The binder in this run covered part of a beta sheet, its exposed edge strand and the neighboring loops on bacterial D-aminoacyl-tRNA deacylase. An edge strand offers free backbone groups for hydrogen bonding, while the face of a sheet offers side chains to pack against.

The target sequence: MRLIIQRSKQAQVSINNKISGEITHGLVLLVGIEAADTQEDVDYLVRKVCNMRIFSDEADKMNLSVQDVGGEILSISQFTLHADTKKGNRPSFTQAAKPEAAIPLYDSFNKGLAANGLRVETGEFGADMQVSLVNDGPVTISIDSKNK

The starting design, a 67-residue minibinder: SDTITLRLKKDGSMEIFNEDGEVLLRIDEKGDSVLFVKNIKDEAAQELIEAVLEGFFSKPVKISDLQ

Co-folded model of the target and the binder:
Amino acid sequence: MRLIIQRSKQAQVSINNKISGEITHGLVLLVGIEAADTQEDVDYLVRKVCNMRIFSDEADKMNLSVQDVGGEILSISQFTLHADTKKGNRPSFTQAAKPEAAIPLYDSFNKGLAANGLRVETGEFGADMQVSLVNDGPVTISIDSKNK
Amino acid sequence: SDTITLRLKKDGSMEIFNEDGEVLLRIDEKGDSVLFVKNIKDEAAQELIEAVLEGFFSKPVKISDLQ
């Protein structure tokens, strides 16, 4: 399971030119689920998102978590691309989960964040989505639960 | 400017735009081609694109290393 985490000011997701979810400050997450993913991968990434110290304190040091600053989550399903590439000249999207396997894990991930007290806003799984975000930083983090 | 827009299609294609509407990254639905601008001035947009490309190459990516 892979996340791209973007520290953000205002951010929104829209579907058919209508806002489906929005935040004022926090994190935009791009969430990629692979066929081999389990609840263990979900739980690991929930802990990382909630506890990472990527927000600045009063001394301008990144000592605060999204929870410490009362930040919100805009969670976006991504990496539903079914790319099967061998070694060679192409990137690999191997093992992307099908929707029926991905949706329960994605829902569990969002619920896990909410269970930690975070407000979680979402788009719609499998929709055409437009995500607009105002960068805060920049701070961009990539995490792969299979490569700790 | 500080605003980035992502367009995520249900066919699996993705685009990333800057505030001026310039396409910085495009990934097609086949996953066979990745188009990106080699001279990205916005550091935040560059970091996001490098994170996306890391997924493609299954290793850390710097755009300067691909030129």

All structures and binding outcomes here were computed from modelled interfaces, not measured.

At the start, the binder's first strand paired with the target's edge: binder Asp2, Ile4, Leu6 and Leu8 made backbone hydrogen bonds with target Asn135, Leu133, Val131 and Met129, respectively. The binder's helix lay across target Pro138 and Ile4. At each step, a script mutated the best design so far.

Step 1 was L8A+E54D+F56L. Binder Leu8 had packed against target Met129, Glu54 had grazed target Arg2 and Ser142, and Phe56 had no stable contact. Predicted recognition of the target was far poorer than in the starting design. Ala8 kept its contacts with Met129, Asp54 had no lasting partner, and Leu56 brushed the loop around target Leu81. Shrinking the leucine may have left a gap, although any of the three mutations could have contributed.

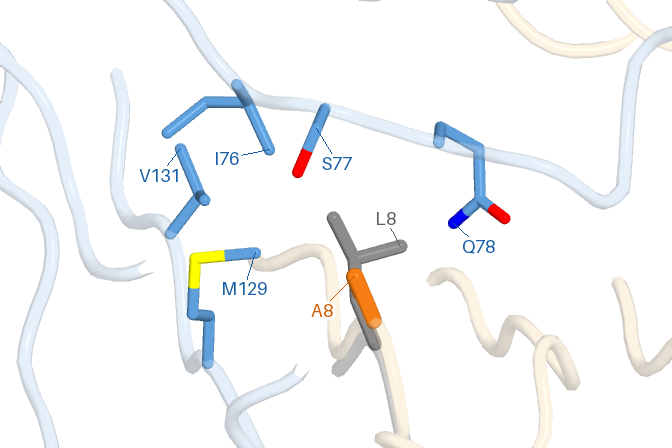
L8A near target Ile76, Gln78, Met129 and Val131, with the old side chain gray, the new one orange and target residues blue. Dashes in these pictures mark polar contacts in a single prediction; the text follows the consensus of the predictions, so the two can differ.

Step 2 was I4T+L48A. Binder Ile4 had rested on target Leu133 and Asn135, while Leu48 had lightly touched target Ile4, Gln6 and Thr140. The variant came out far behind in predicted binding. Thr4 kept the strand pairing and hydrogen-bonded to Asn135, but Ala48 reached only Thr140, and binder Ala51 lost target Ile4. The new hydrogen bond probably could not repay the loss of hydrophobic bulk.

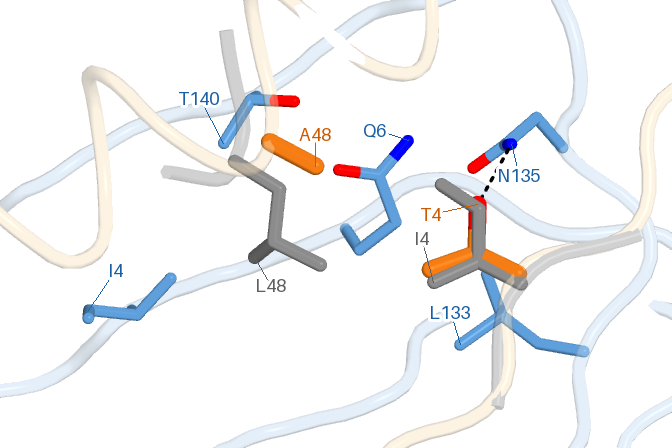
I4T+L48A with target Ile4, Gln6, Leu133, Asn135 and Thr140.

Step 3 was T3L+E43I+A51I. Binder Thr3 had skimmed the edge strand, Glu43 had packed against target Pro138, and Ala51 against target Ile4. The models suggested less tight binding. Leu3 remained peripheral, and Ile51 added target Thr140, Ile141 and Ser142, but binder Ile43 and Glu47 both loosened from Pro138. A branched side chain at 51 may have propped the helix away from the proline.

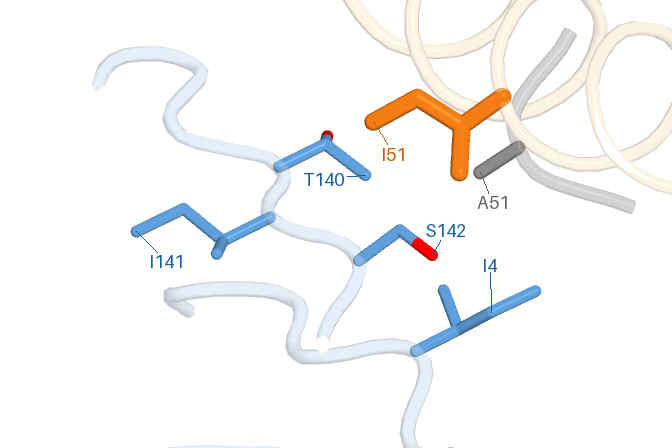
A51I with target Ile4, Thr140, Ile141 and Ser142.

Step 4 was K9R+M14N+A51E. Binder Lys9 had lain against target Asp128, Met14 against target Gln78, and Ala51 against target Ile4. These mutations gave much looser predicted binding. Arg9 stayed on Asp128, Asn14 only grazed Gln78 and target Thr80, and Glu51 hydrogen-bonded to target Ser142. Likely costs were the lost methionine packing and a charge placed beside the target's isoleucine.

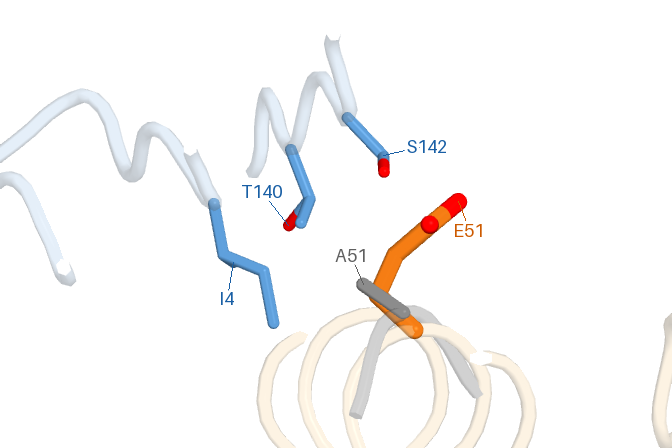
A51E with target Ile4, Thr140 and Ser142.

Step 5 was A44R+F56L. Binder Ala44 had touched target Asn135 and Pro138, and Phe56 still lacked a stable partner. The pair seemed neutral for predicted binding and was not kept. Arg44 retained Pro138, while Leu56 brushed target Leu81 and Phe93. Since F56L was tolerated here, L8A or E54D became the likelier cause of the loss in step 1.

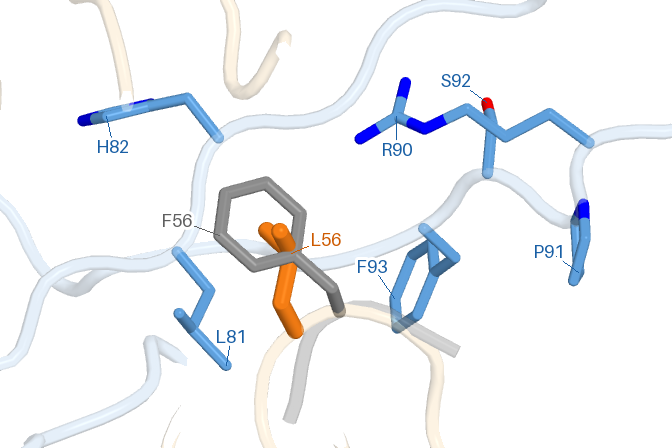
F56L with target Leu81, His82, Pro91 and Phe93.

Step 6 was E43K+G55A. Binder Glu43 had rested on target Pro138, and Gly55 had just reached target Arg2. Predicted recognition equalled that of the starting design, which stayed in place. Lys43 also lay on Pro138, while Ala55 made a backbone hydrogen bond to Arg2 and touched target Leu81. The tolerated charge reversal suggested that position 43 mainly supplied a flexible carbon chain.

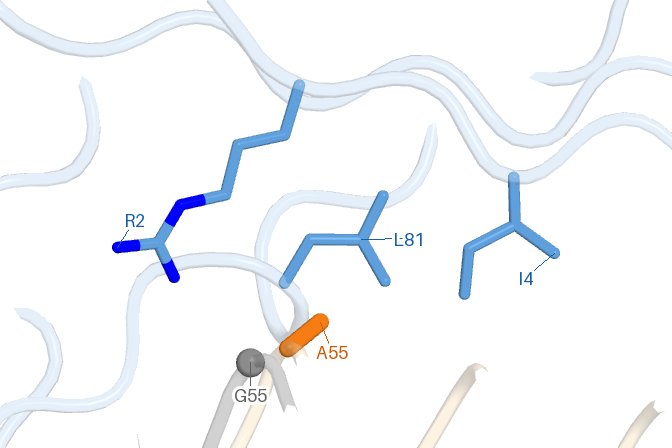
G55A with target Arg2, Ile4 and Leu81.

Step 7 was L6R+R7F. Binder Leu6 had packed against target Leu30 and Val131, while Arg7 had skimmed target Met129 and Gln130. The prediction put this variant far behind. It could not be placed reliably on the target, so its contacts were unknown. Plausibly, a large charged arginine did not suit the hydrophobic site the leucine had filled.

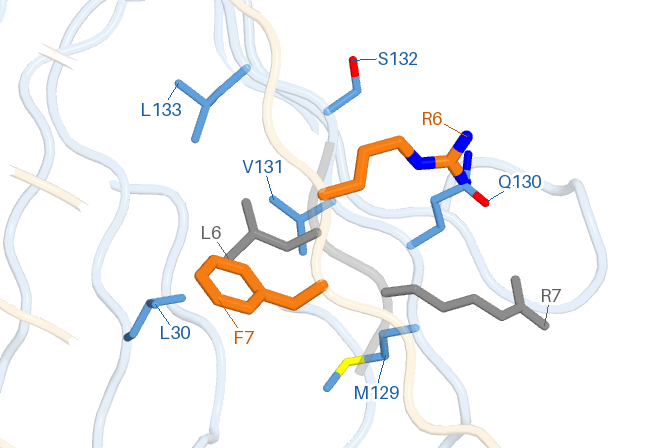
L6R+R7F, laid onto the earlier design's pose, with target Leu30, Met129, Gln130 and Val131.

Step 8 was E47W+L48V. Binder Glu47 had lain on target Pro138, and Leu48 had grazed target Ile4, Gln6 and Thr140. This variant was expected to bind less tightly. Trp47 found no lasting partner, Val48 no longer reached Ile4, and binder Leu6 and Met14 lost packing on target Val131 and Gln78. The two size changes may have altered how the whole binder sat.

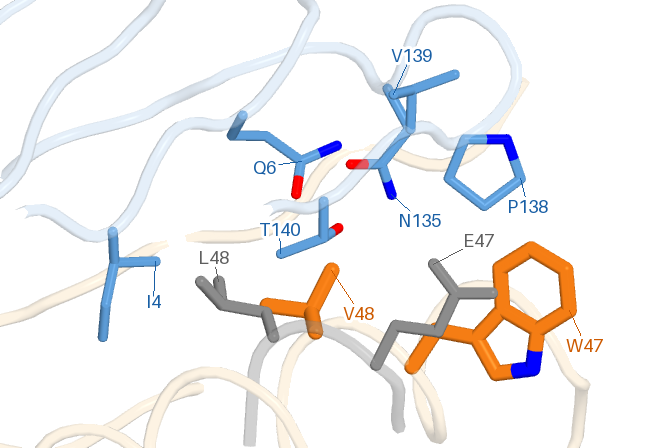
E47W+L48V with target Ile4, Gln6, Asn135, Pro138 and Thr140.

Step 9 was E47M+E54K. Binder Glu47 had contacted target Pro138, and Glu54 had lightly touched target Arg2 and Ser142. The result was tighter predicted binding, and this became the best design so far. Met47 spanned Pro138 and target Thr140, while Lys54 had no stable contact. Binder Gly55 gained a backbone hydrogen bond to Arg2, and Phe56 settled against target Arg2 and Ile4. A flexible, nonpolar methionine may have seated the helix better, though neither mutation was tested alone.

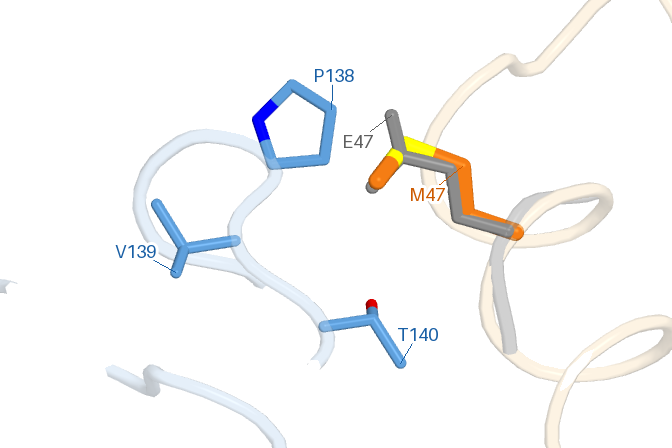
E47M with target Pro138, Val139 and Thr140.

Step 10 was E29D+K30E+F56H. Binder Glu29 and Lys30 lay in a loop without stable target contacts, whereas Phe56 now occupied a pocket formed by target Arg2, Ile4, Leu30, Gly32, Gln78 and Leu81. The combination seemed to hurt predicted binding. The loop still made no contact, His56 merely brushed Arg2 and target Thr80, and the binder shifted. Either the vacated pocket or the more acidic loop could have been responsible.

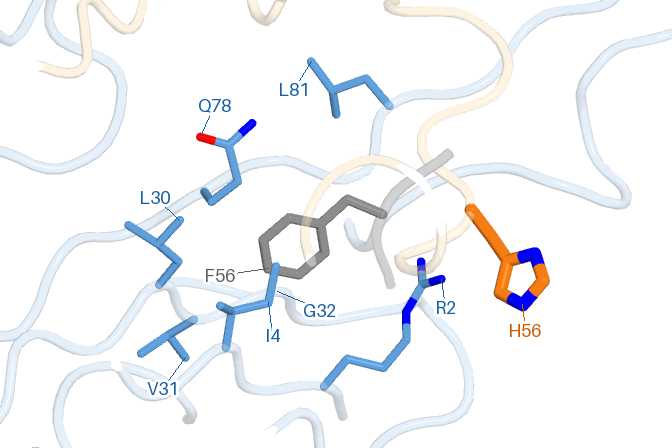
F56H with target Arg2, Ile4, Leu30, Gly32, Gln78 and Leu81.

Step 11 was D2T+L8E. Binder Asp2 had paired with target Asn135, and Leu8 now packed against target Ile76 and Gln78. Predicted recognition matched that of the best design so far, which was retained. Thr2 added hydrogen bonds to Asn135, while Glu8 hydrogen-bonded to Gln78 and touched target Phe79. Position 8 thus accepted a charge in this pairing, perhaps because glutamate was long enough to pack and found a polar partner.

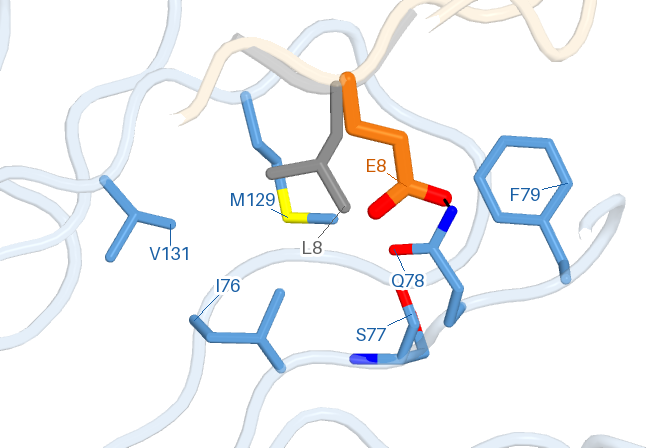
L8E with target Ile76, Gln78, Phe79 and Met129.

Step 12 was D42S+F56H. Binder Asp42 had no stable target contact, and Phe56 filled the pocket beside target Ile4 and Leu30. The variant came out ahead in predicted binding and was carried forward. Ser42 made no contact either, but His56 hydrogen-bonded to the backbone of target Thr80, and binder Leu8 regained packing on target Met129. Since F56H had also accompanied the loss in step 10, the gain may have depended on this hydrogen bond forming, or on D42S.

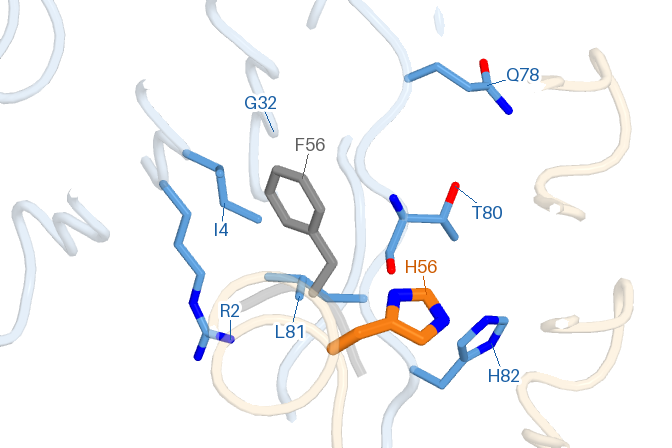
F56H with target Arg2, Ile4, Gln78, Thr80 and Leu81.

Step 13 was V34T+H56F+S58G. Binder Val34 had no lasting target contact, His56 had bonded to target Thr80, and Ser58 had grazed target Asp84. The models suggested tighter binding, making this the best design so far. Phe56 returned to target Arg2, Ile4, Leu30, Gly32 and Gln78, while Thr34 and Gly58 had no stable partners. Refilling the pocket probably helped, and a flexible glycine may have eased the ring's entry, but the contributions were not separated.

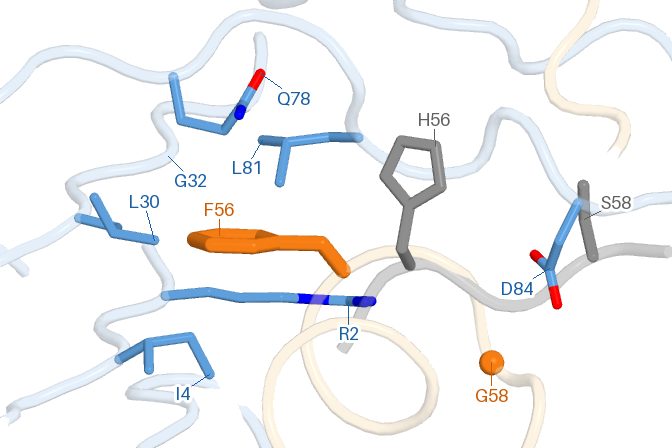
H56F+S58G with target Arg2, Ile4, Leu30, Gly32, Gln78 and Asp84.

Step 14 was G12S+F56Y. Binder Gly12 had just reached target Thr80, and Phe56 sat in its pocket. These mutations gave looser predicted binding. Ser12 touched target Phe79, Tyr56 lay outside the pocket against target Ala83 and Pro91, and binder Ala44 lost target Pro138. The pocket may have lacked room, or a partner, for the added hydroxyl.

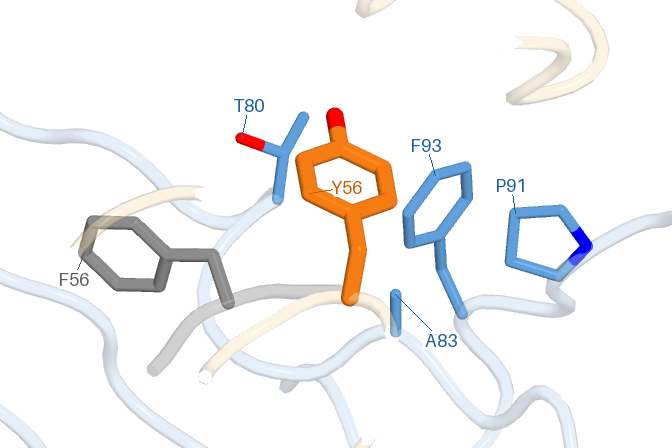
F56Y, with the old binder laid onto the new pose, near target Thr80, Ala83, Pro91 and Phe93.

Step 15 was A51S+F57Y. Binder Ala51 had packed against target Ile4, and Phe57 against target Thr80. The pair seemed to weaken predicted binding. Ser51 stayed on Ile4, but Tyr57 moved to target Thr85, and binder Phe56 lost target Arg2, Ile4 and Leu30. Either new hydroxyl could have disturbed the helix end and drawn Phe56 out.

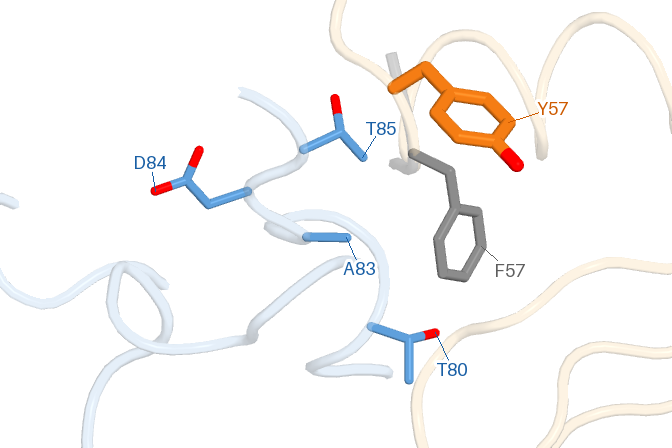
F57Y with target Thr80, Ala83, Asp84 and Thr85.

Step 16 was L6Q+F56Y. Binder Leu6 had packed against target Val131, and Phe56 against the pocket around target Leu30. Predicted recognition was far poorer than in the best design so far. Gln6 kept the strand pairing and hydrogen-bonded to target Gln6, but lost its packing on Val131, and binder Ile4 lost packing on target Leu133. Tyr56 again lay outside the pocket. The larger drop than in step 14 suggested, as step 7 had, that position 6 needed a hydrophobic residue.

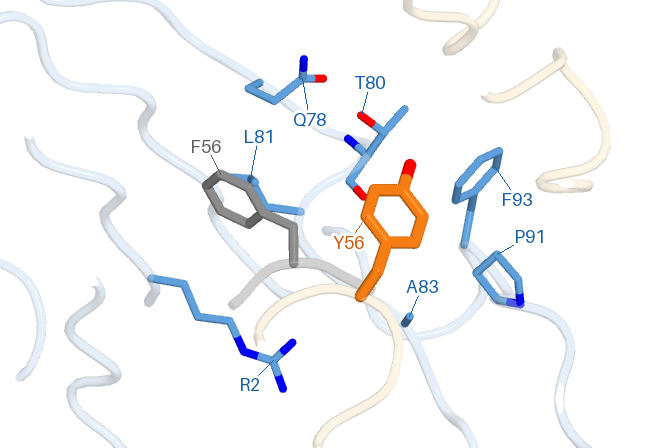
F56Y with target Arg2, Gln78, Leu81 and Ala83.

Step 17 was K9Y+A51M+G55H. Binder Lys9 had rested on target Asp128, Ala51 on target Ile4, and the Gly55 backbone had bonded to target Arg2. The variant came out level in predicted binding and was not kept. Those contacts all survived, while Met51 added target Thr140 and His55 hydrogen-bonded to target Ser142. Position 51 evidently had room for a flexible nonpolar chain, but the extra contacts brought no net gain.

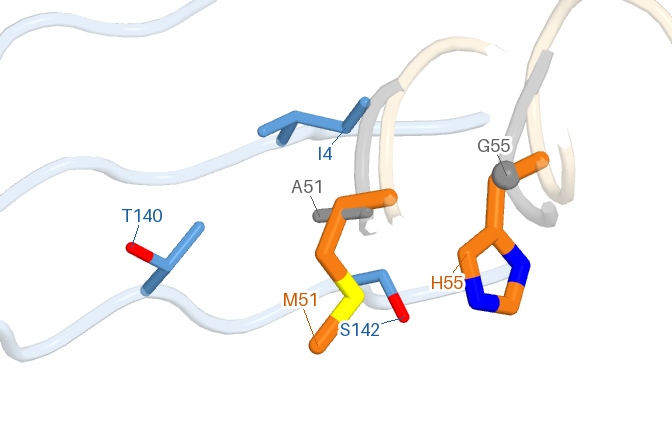
A51M+G55H with target Ile4, Thr140 and Ser142.

Step 18 was D2Y+M47W. Binder Asp2 had paired with target Asn135, and Met47 had spanned target Pro138 and Thr140. This variant was expected to bind less tightly. Tyr2 kept the pairing, but Trp47 touched only Pro138, and binder Glu43 lost the proline. As in step 8, the rigid tryptophan may have fitted this surface poorly.

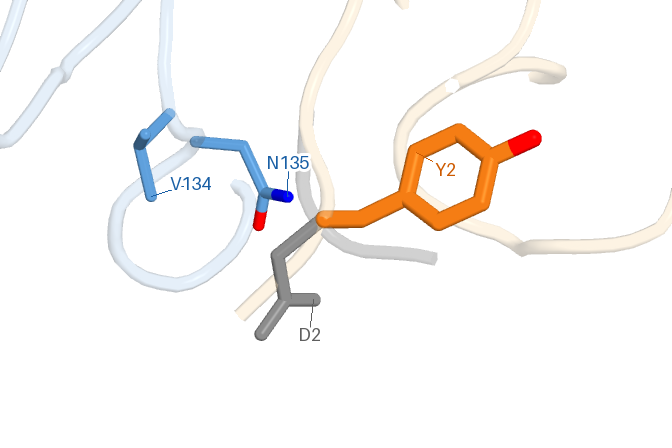
D2Y with target Val134 and Asn135.

The best design overall came from step 13 and carried V34T+D42S+E47M+E54K+S58G, with Phe56 restored. Its interface was modelled with confidence, and it was predicted to bind far better than the start.

Its sequence: SDTITLRLKKDGSMEIFNEDGEVLLRIDEKGDSTLFVKNIKSEAAQMLIEAVLKGFFGKPVKISDLQ

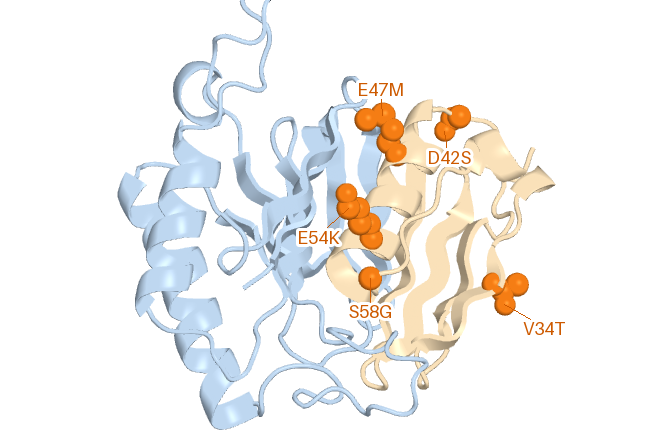
The final complex, with the target pale blue, the binder pale orange and side chains that differ from the start as orange spheres.

For this target, the predictions favored a strand paired with the edge from target Met129 to Asn135, with hydrophobic binder Ile4 and Leu6 against target Leu133 and Val131. Binder position 8 appeared to need length, accepting leucine or glutamate, and Met14 covered target Gln78. On the helix, they favored Met47 across target Pro138 and Thr140, leucine at 48, alanine or methionine at 51 against target Ile4, and Phe56 in the pocket by target Arg2, Ile4 and Leu30, with Phe57 beside it on target Thr80. Binder positions 2, 9, 43, 44 and 55 allowed more variety.

The predictions argued against polar residues at binder positions 4, 6 and 51, shorter side chains at 14 and 48, alanine at 8, tryptophan at 47, and tyrosine at 56 or 57, although all these were tested alongside other mutations. Added hydrogen bonds generally did not compensate for lost hydrophobic packing.